Nanobody design against a DUF2795 domain-containing protein

The target is a DUF2795 domain-containing protein from Eubacteriales.

Target sequence: MMTKPSYPAFFHNIHRALRDVEYPITKEALLELVKDRDVRVDWNVTVPLSTMIEPIPQESFSCAADFYCRYIASLGN

Starting nanobody, numbered sequentially along the chain: QVQLQESGGGLVQPGGSLRLSCAASGSTISNRRMGWYRQPPGKQREWVATIQNPEYKSYADSVKGRFAISRDNAKNTVYLQMNDLKPEDTAVYYCNAMSFGGFSWGQGTQVTVSS

The predicted pose of the binder on its target:
Amino acid sequence: MMTKPSYPAFFHNIHRALRDVEYPITKEALLELVKDRDVRVDWNVTVPLSTMIEPIPQESFSCAADFYCRYIASLGN
Amino acid sequence: QVQLQESGGGLVQPGGSLRLSCAASGSTISNRRMGWYRQPPGKQREWVATIQNPEYKSYADSVKGRFAISRDNAKNTVYLQMNDLKPEDTAVYYCNAMSFGGFSWGQGTQVTVSS
Repeated sequence: MMTKPSYPAFFHNIHRALRDVEYPITKEALLELVKDRDVRVDWNVTVPLSTMIEPIPQESFSCAADFYCRYIASLGN
Repeated sequence: QVQLQESGGGLVQPGGSLRLSCAASGSTISNRRMGWYRQPPGKQREWVATIQNPEYKSYADSVKGRFAISRDNAKNTVYLQMNDLKPEDTAVYYCNAMSFGGFSWGQGTQVTVSS
């Protein structure tokens, strides 16, 4: 099975999709804010942004750095 | 690097069922965010379902109540149980693993729902 090259715009697209978020914010409020948003995560793949946020176990985020830290941790290894 | 191999696709009549499997090798998928996506004819790949922990399963609205994602860590395999299939479900189905910096994909398995 062949792996694809890394998609260099991956985190940039996520960041841009969240640029209007005002912190602190609850996960529930964040999900409502982004409910109709998609994000391009691969060369020809978009996903609903909510699918990337829902699995994060924390219920709130104090700042953007907090969000990204929790998002990355939620991916597992 | 994780390698993913989908299987279980085929031709099925409307209302039928299929179970897709995604066997992973090269890395364990325990506690990893795994997902199923599909690419209908002539359309972009779209999200179907995600599993991260046994309690974090999410589904696209179009498949809620009909599809179920699951994981067997002992077999290093993710499944998609598809029930009450409709012609709109016709697509190539892809398994994926999300990692830092991107997605890993399998080669896809074709599901065709037609009478």

All structures and binding outcomes here are computed from modeled complexes of the target and binder, and none is measured.

1. P54Q and K57I change two residues in the binder's CDR2, neither of which makes lasting contact with the target. The predicted binding of this variant is on par with that of the starting design. Q54 and I57 also stay clear of the target, which probably explains why removing a proline ring and a positive charge matters so little. The starting design remains the best design so far.

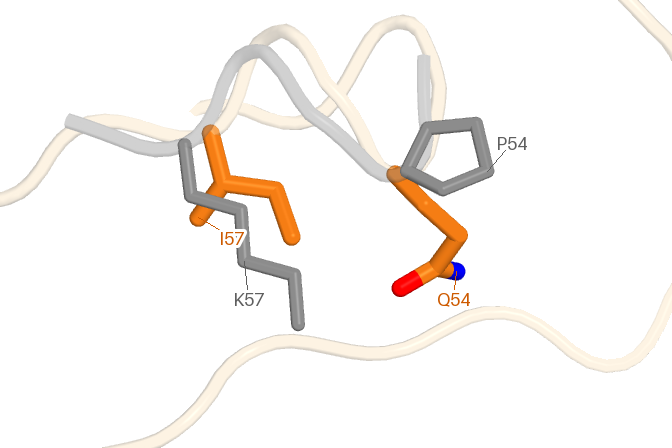
P54Q and K57I, with old side chains in gray and new ones in orange; target residues, blue in these close-ups, are too distant to be drawn here. Here and below, any dashes link polar atoms that lie close in one sampled model; the text counts only contacts that most of the models share.

2. F100L replaces a CDR3 aromatic ring that rests against the target's helical I72. Engineered into the best design so far, the mutation is predicted to preserve binding. L100 keeps the contact with I72 and also reaches the target's L75. Elsewhere, the binder's CDR2 gains contacts around the target's E54 and P55, while its Q52 loses a hydrogen bond to the target's S74 and its R33 leaves the target's M52. An aliphatic side chain seems to serve this hydrophobic patch about as well as a ring. The mutation is not kept.

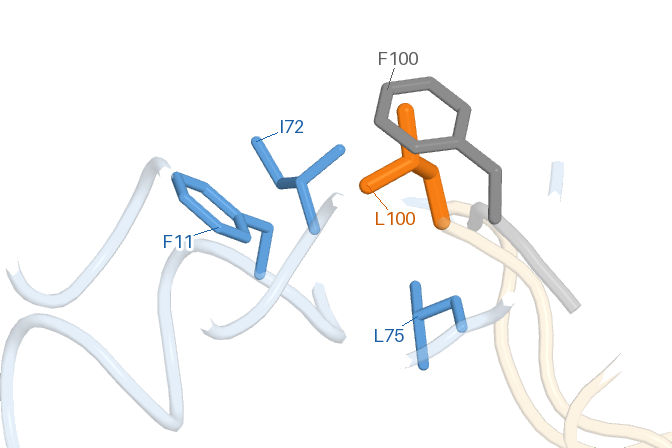
F100L with target residues F11, I72 and L75.

3. S58L, F100Y and G101K are made together. The binder's S58, in CDR2, only grazes the target's E54. In CDR3, F100 lies against the target's I72, and G101 brushes its S6, Y7, F10 and F11. Once these mutations are in the sequence, affinity is expected to be about the same. L58 now meets the target's E54 and P55, Y100 touches both F11 and I72, and K101 makes no lasting contact. The binder's Q52 loses its packing against the target's S74. Gains and losses may cancel, or each may simply be small. None of the three is carried forward.

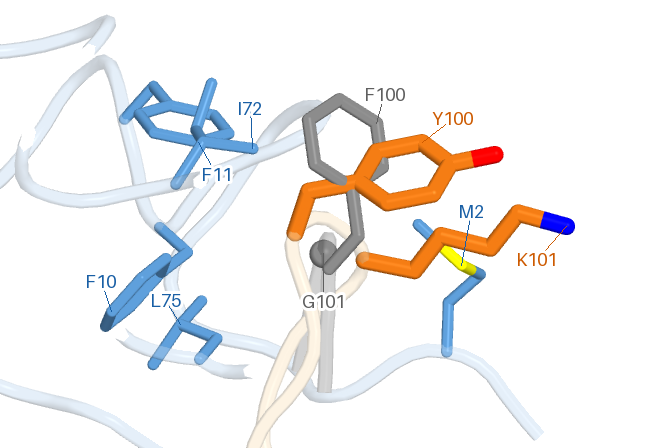
F100Y and G101K with target residues M2, F10, F11, I72 and L75.

4. M98E puts an acidic side chain in CDR3, where methionine sits against the target's M52 and L75. Once it is made, the binder is predicted to grip the target more tightly than the best design so far does. E98 gives up M52 but keeps L75, and it both leans on and hydrogen-bonds to the target's Y71. The binder's Q52 loses contact with the target's P55. The likely gain is the new hydrogen bond: glutamate offers an acceptor to the tyrosine hydroxyl while its methylene groups retain some nonpolar contact. This variant becomes the best design so far.

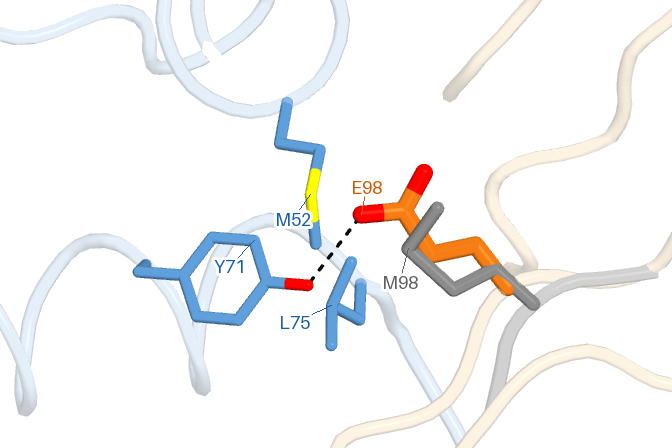
M98E with target residues M52, Y71 and L75.

5. R33D and S99A alter CDR1 and CDR3. The binder's R33 hydrogen-bonds to the target's S74 and to the backbone of M52, lies against P55 and L75, and forms a backbone-to-backbone hydrogen bond with L75. The binder's S99 only skims the target's F10 and L75. Under this pair, predicted affinity goes down sharply. The variant has no reliable modeled placement, so its contacts cannot be read. R33D is the natural suspect, since a short acid cannot match arginine's reach or donate its side-chain hydrogen bonds, but the two effects are not separated. Both mutations are dropped.

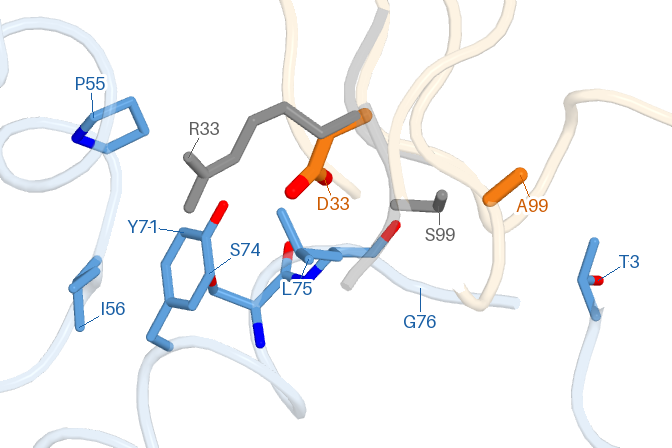
R33D and S99A laid onto the earlier design's pose, with target residues including P55, Y71, S74 and L75.

6. R33Y, on its own, places an aromatic ring at the CDR1 position that links the target's M52 and P55 to its S74 and L75. The prediction is that it weakens binding greatly. Again the binder cannot be placed on the target with confidence. Bulk alone is evidently not enough here, and a rigid ring probably cannot reproduce the hydrogen bonds made by arginine's flexible chain and guanidinium tip. R33 stays.

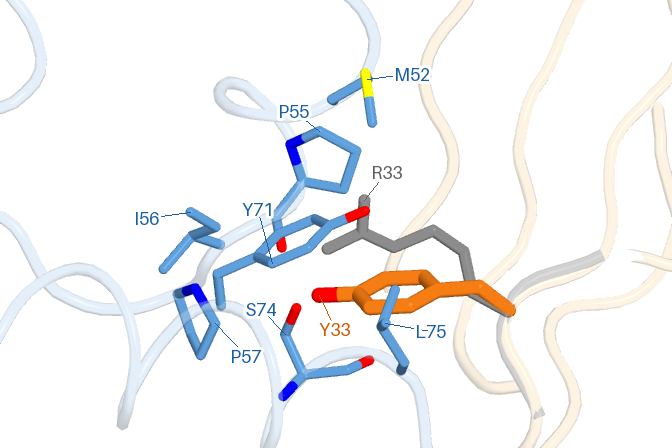
R33Y laid onto the earlier design's pose, with target residues including M52, P55, S74 and L75.

7. S99R lengthens a CDR3 residue that has only glancing contact with the target's F10 and L75. The predicted binding of this variant is stronger than that of the best design so far. R99 extends toward K4 and P5 in the target's N-terminal loop, yet it touches them, and F10 and L75, only lightly. These contacts do not explain the gain. S99R is carried forward alongside M98E.

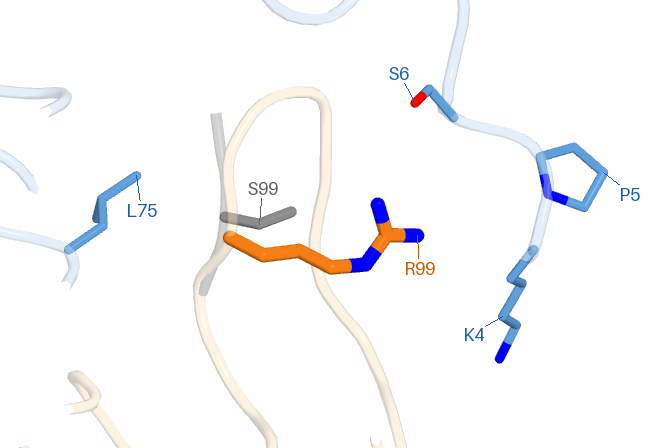
S99R with target residues K4, P5, S6 and L75.

8. R33Y is paired with E98A. The binder's R33 engages the target's M52, P55, S74 and L75, while E98 hydrogen-bonds to the target's Y71 and lies against Y71 and L75. Engineered into the best design so far, the pair is predicted to loosen binding severely. No dependable binding arrangement emerges. R33Y did the same by itself in variant 6, so this shows only that shrinking residue 98 to alanine does not rescue it. Neither mutation is kept.

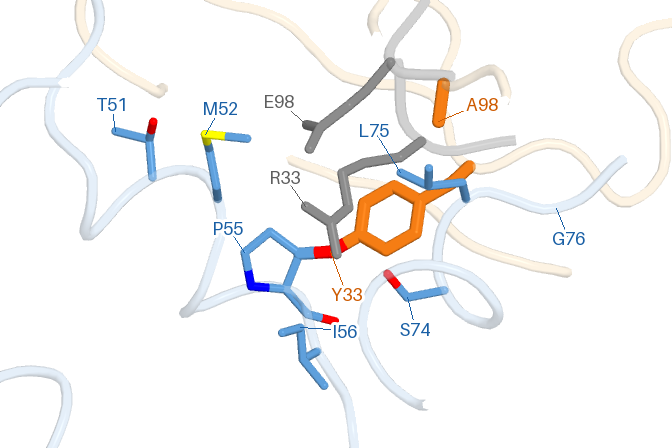
R33Y and E98A with target residues including M52, P55, S74 and L75.

9. R32Y changes a CDR1 arginine that just brushes L75 and N77 at the target's C-terminus. Once it is in the sequence, affinity is expected to be much lower. Y32 still grazes L75. The binder's F100 gains contact with that same leucine, and its Y56 loses contact with the target's E54. Such small changes do not account for so large a drop. Arginine's charge, or its influence on the shape of CDR1, may matter more than its direct contacts. R32 is retained.

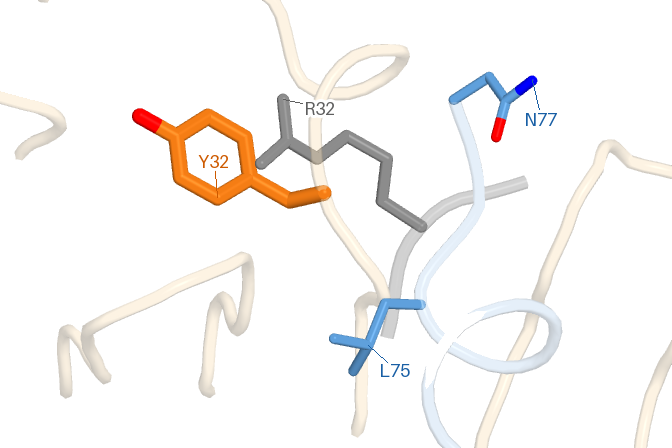
R32Y with target residues L75 and N77.

10. E98I, G102I and F103K all fall in CDR3. E98 holds the hydrogen bond to the target's Y71 and touches L75, G102 skims the target's F10 and V41, and F103 rests on those same two residues. Once the three are made, the binder is predicted to grip the target more loosely than the best design so far does. It settles in a different position, with I98 against the target's M52, the I102 backbone hydrogen-bonded to that of V41, and K103 beside K4. The binder's R33 loses its hydrogen bond to the target's M52 and its packing with L75. Losing both the Y71 bond and the hydrophobic cover at 103 plausibly outweighs the new contacts, though no single mutation can be blamed. The set is discarded.

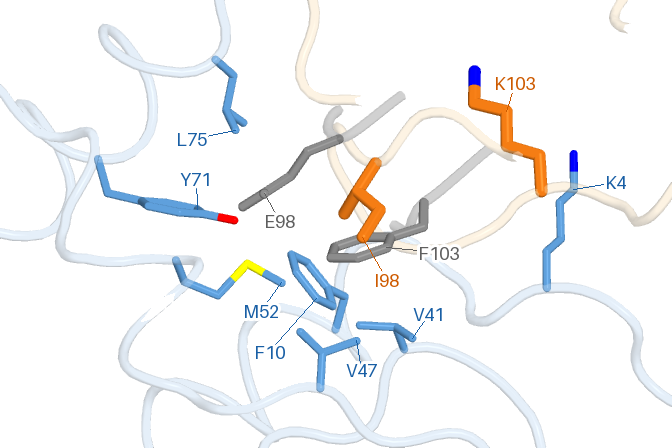
E98I and F103K with target residues including K4, F10, V41, M52 and Y71.

11. F103S takes away the CDR3 ring that lies over the target's F10 and V41. Under this mutation, predicted affinity goes down steeply. S103 only grazes the target's F10 and D42. Contacts also rearrange farther off: the binder's Y37 leaves the target's V47, and its W47 picks up the target's E54 and P55 as its Y56 loses them. A small polar side chain probably leaves the hydrophobic patch poorly covered and lets the rest of the interface slip. The mutation is not kept.

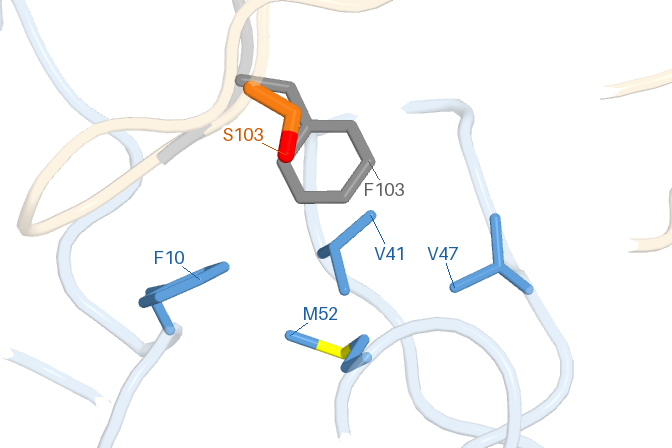
F103S with target residues F10, V41, V47 and M52.

12. R32H substitutes histidine for the CDR1 arginine that lightly touches the target's L75 and N77. The prediction is that it weakens binding. H32 makes the same faint contacts, so they offer no explanation. Histidine and tyrosine are both rings that are mostly uncharged at neutral pH, and their results together suggest a preference for a flexible, positive side chain, perhaps because the target's C-terminus is close. R32 remains in place.

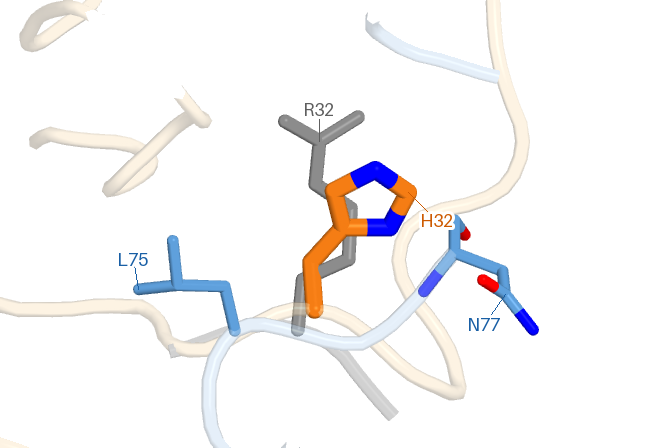
R32H with target residues L75 and N77.

13. R33Q puts a shorter, neutral amide in place of the CDR1 arginine that hydrogen-bonds to the target's M52, S74 and L75 and lies along M52, P55 and L75. The predicted binding of this variant is far weaker than that of the best design so far. Q33 keeps the packing and backbone hydrogen bond with L75, but the links to M52, P55 and S74 are gone. As with aspartate and tyrosine, the likely shortfall is arginine's combination of reach and a positive, hydrogen-donating tip. The mutation is dropped.

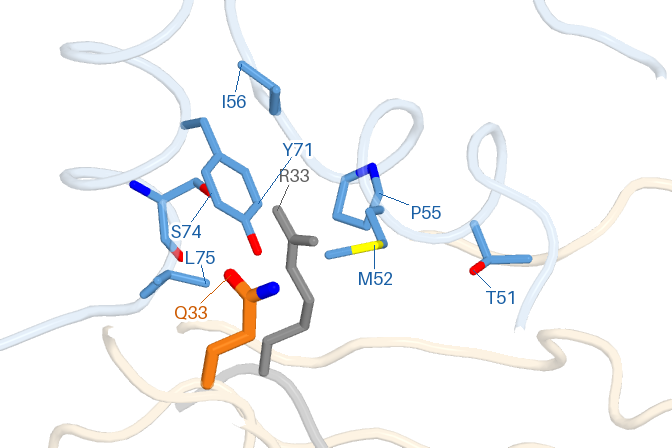
R33Q with target residues including M52, P55, S74 and L75.

14. S58V, F100M and F103V span CDR2 and CDR3. S58 grazes the target's E54, F100 sits against its F11 and I72, and F103 covers its F10 and V41. Engineered into the best design so far, the three are predicted to tighten binding. V58 meets the target's helical T51, M100 keeps F11 and I72, and V103 lies against D42. The binder's W47 gains the target's V47. The binder's R33 now hydrogen-bonds to the side chain and backbone of the target's T51, giving up its bonds to M52 and S74 and its contact with P55. Smaller or more flexible nonpolar residues in CDR3 may allow a closer fit around T51, but the credit belongs to the set. This variant becomes the best design so far.

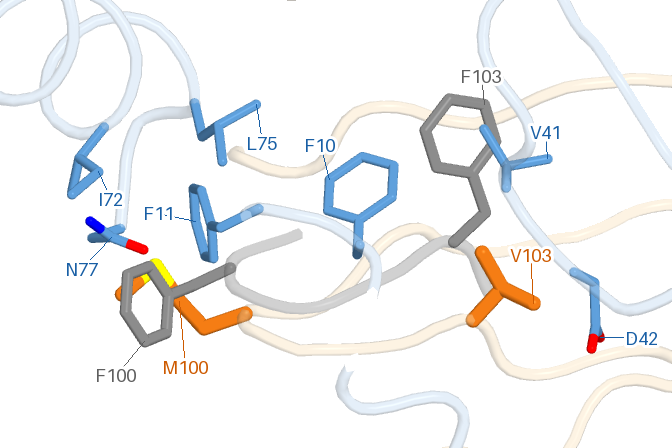
F100M and F103V with target residues including F10, F11, V41, D42 and I72.

15. R32Q and R33K replace both CDR1 arginines. R32 brushes the target's L75, while R33 hydrogen-bonds to T51 and lies against T51, M52 and L75. Once these mutations are in the sequence, affinity is expected to be far lower. The binder is displaced, with Q32 skimming the target's C-terminal residues and K33 touching P55, S74 and L75 without the bonds to T51. The binder's framework residues Y37 and W47 lose contacts along the target's strand at V45, V47 and P48. Lysine keeps the charge but lacks arginine's broad hydrogen-bonding group, which may be the problem, although R32Q could also contribute. Both arginines stay.

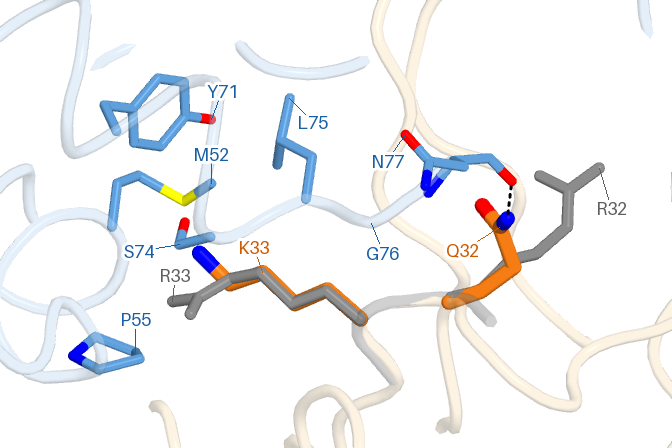
R32Q and R33K, with the old binder laid onto the new pose and target residues including M52, P55, S74, L75 and N77.

16. V58T and E98Q each preserve side-chain shape while changing its chemistry. V58 rests against the target's T51, and E98 hydrogen-bonds to its Y71. Once they are made, the binder is predicted to grip the target much more loosely than the best design so far does. Its position changes, leaving T58 only faintly in touch with the target's E54 and P55, and Q98 with Y71 and L75. The binder's R33 trades its bonds to the target's T51 for the earlier ones to M52 and S74. An amide is a weaker acceptor than a carboxylate, and threonine is less hydrophobic than valine, so either mutation could be responsible. Neither is kept.

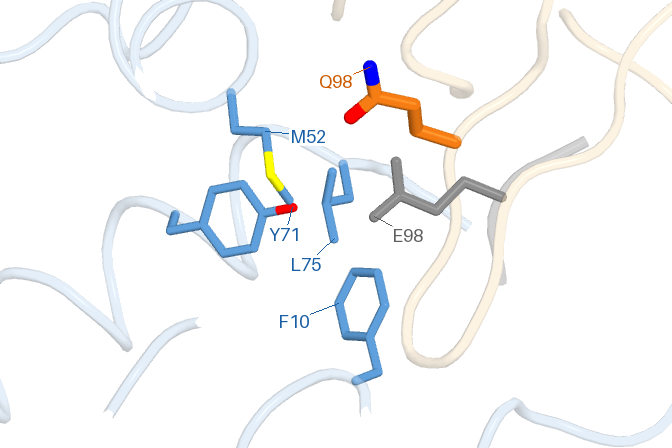
E98Q with target residues F10, M52, Y71 and L75.

17. N53L, G101Y and V103N are combined. N53, in CDR2, grazes the target's S74. In CDR3, G101 grazes the target's Y7 and V103 lies against its D42. Under these mutations, predicted affinity goes down markedly. L53 has no lasting contact, Y101 leans on Y7 and makes a backbone hydrogen bond to the target's S6, and N103 hydrogen-bonds to the backbone of its V41. Meanwhile, the binder's R33 loses a hydrogen bond to the target's T51, V58 leaves T51, and Y56 loses its bond to the target's E54. The new CDR3 contacts may come at the expense of the fit around T51. A polar residue at 103 also echoes variant 11, but it is not isolated here. The set is discarded.

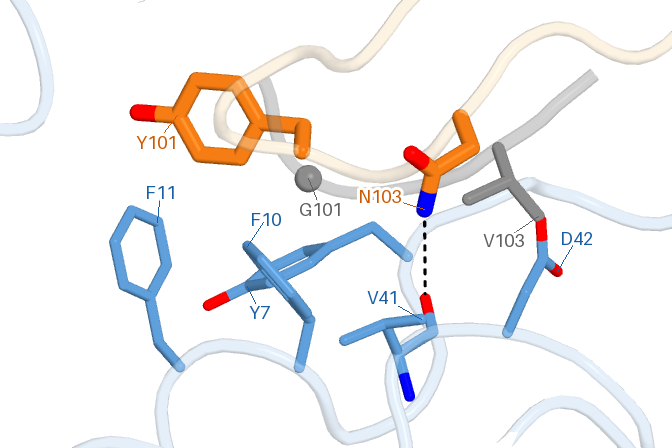
G101Y and V103N with target residues Y7, F10, F11, V41 and D42.

18. N53G removes the CDR2 side chain that grazes the target's S74, and S104E adds a negative charge at a CDR3 position with no lasting target contact. The prediction is that the pair strengthens binding. Neither G53 nor E104 settles against the target, so direct contacts do not explain the gain. Greater backbone freedom in CDR2 or a longer-range charge effect is possible, and the two cannot be told apart. Both mutations are carried forward.

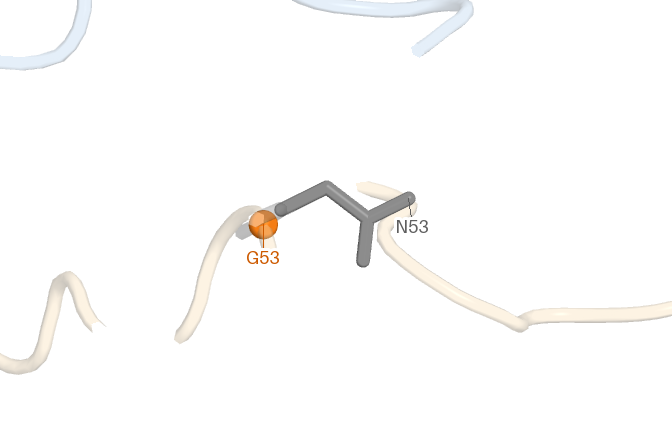
N53G, with no target residue near enough to be drawn.

Variant 18 is the best design overall. It carries N53G, S58V, M98E, S99R, F100M, F103V and S104E, has a confidently modeled interface, and is predicted to bind far better than the starting design.

Final sequence: QVQLQESGGGLVQPGGSLRLSCAASGSTISNRRMGWYRQPPGKQREWVATIQGPEYKVYADSVKGRFAISRDNAKNTVYLQMNDLKPEDTAVYYCNAERMGGVEWGQGTQVTVSS

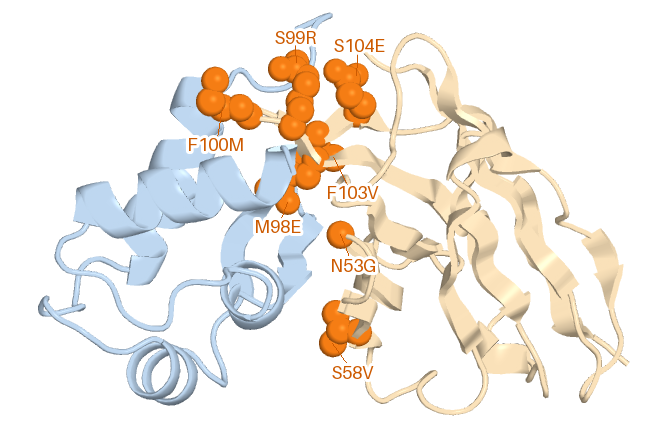
The whole final complex, with the target in pale blue, the binder in pale orange and side chains that differ from the start as orange spheres.

The predictions favor a binder that anchors polar side chains among the target's helices and surrounds them with nonpolar contacts. Arginine at binder position 33 is the clearest preference: it hydrogen-bonds to the target's T51 and lies along M52 and L75, and every variant replacing it does far worse. Glutamate is favored at 98, where it hydrogen-bonds to the target's Y71 and touches F10 and L75. Position 100 accepts various large, mostly hydrophobic side chains against the target's I72, with methionine also covering F11.

The rest of the modeled interface rests on the binder's CDR2 and framework. Its Q52 hydrogen-bonds to the target's S74, its Y56 covers the target's T51, E54 and P55 and hydrogen-bonds to E54, and its V58 adds nonpolar contact with T51. The binder's Y37, R45, W47 and W105 line the target's strand at V45, V47 and P48, with W105 hydrogen-bonded to D42. Apart from 58, these positions are never varied, so their side chains are supported by contacts alone.

The predictions also favor keeping R32 and R99 in the binder despite their light contacts, and a hydrophobic residue, phenylalanine or valine, at 103. They argue against rings at 32, anything but arginine at 33, and polar or charged residues at 103. Giving up the carboxylate at 98 also looks unfavorable, although the variants that do so all carry other mutations.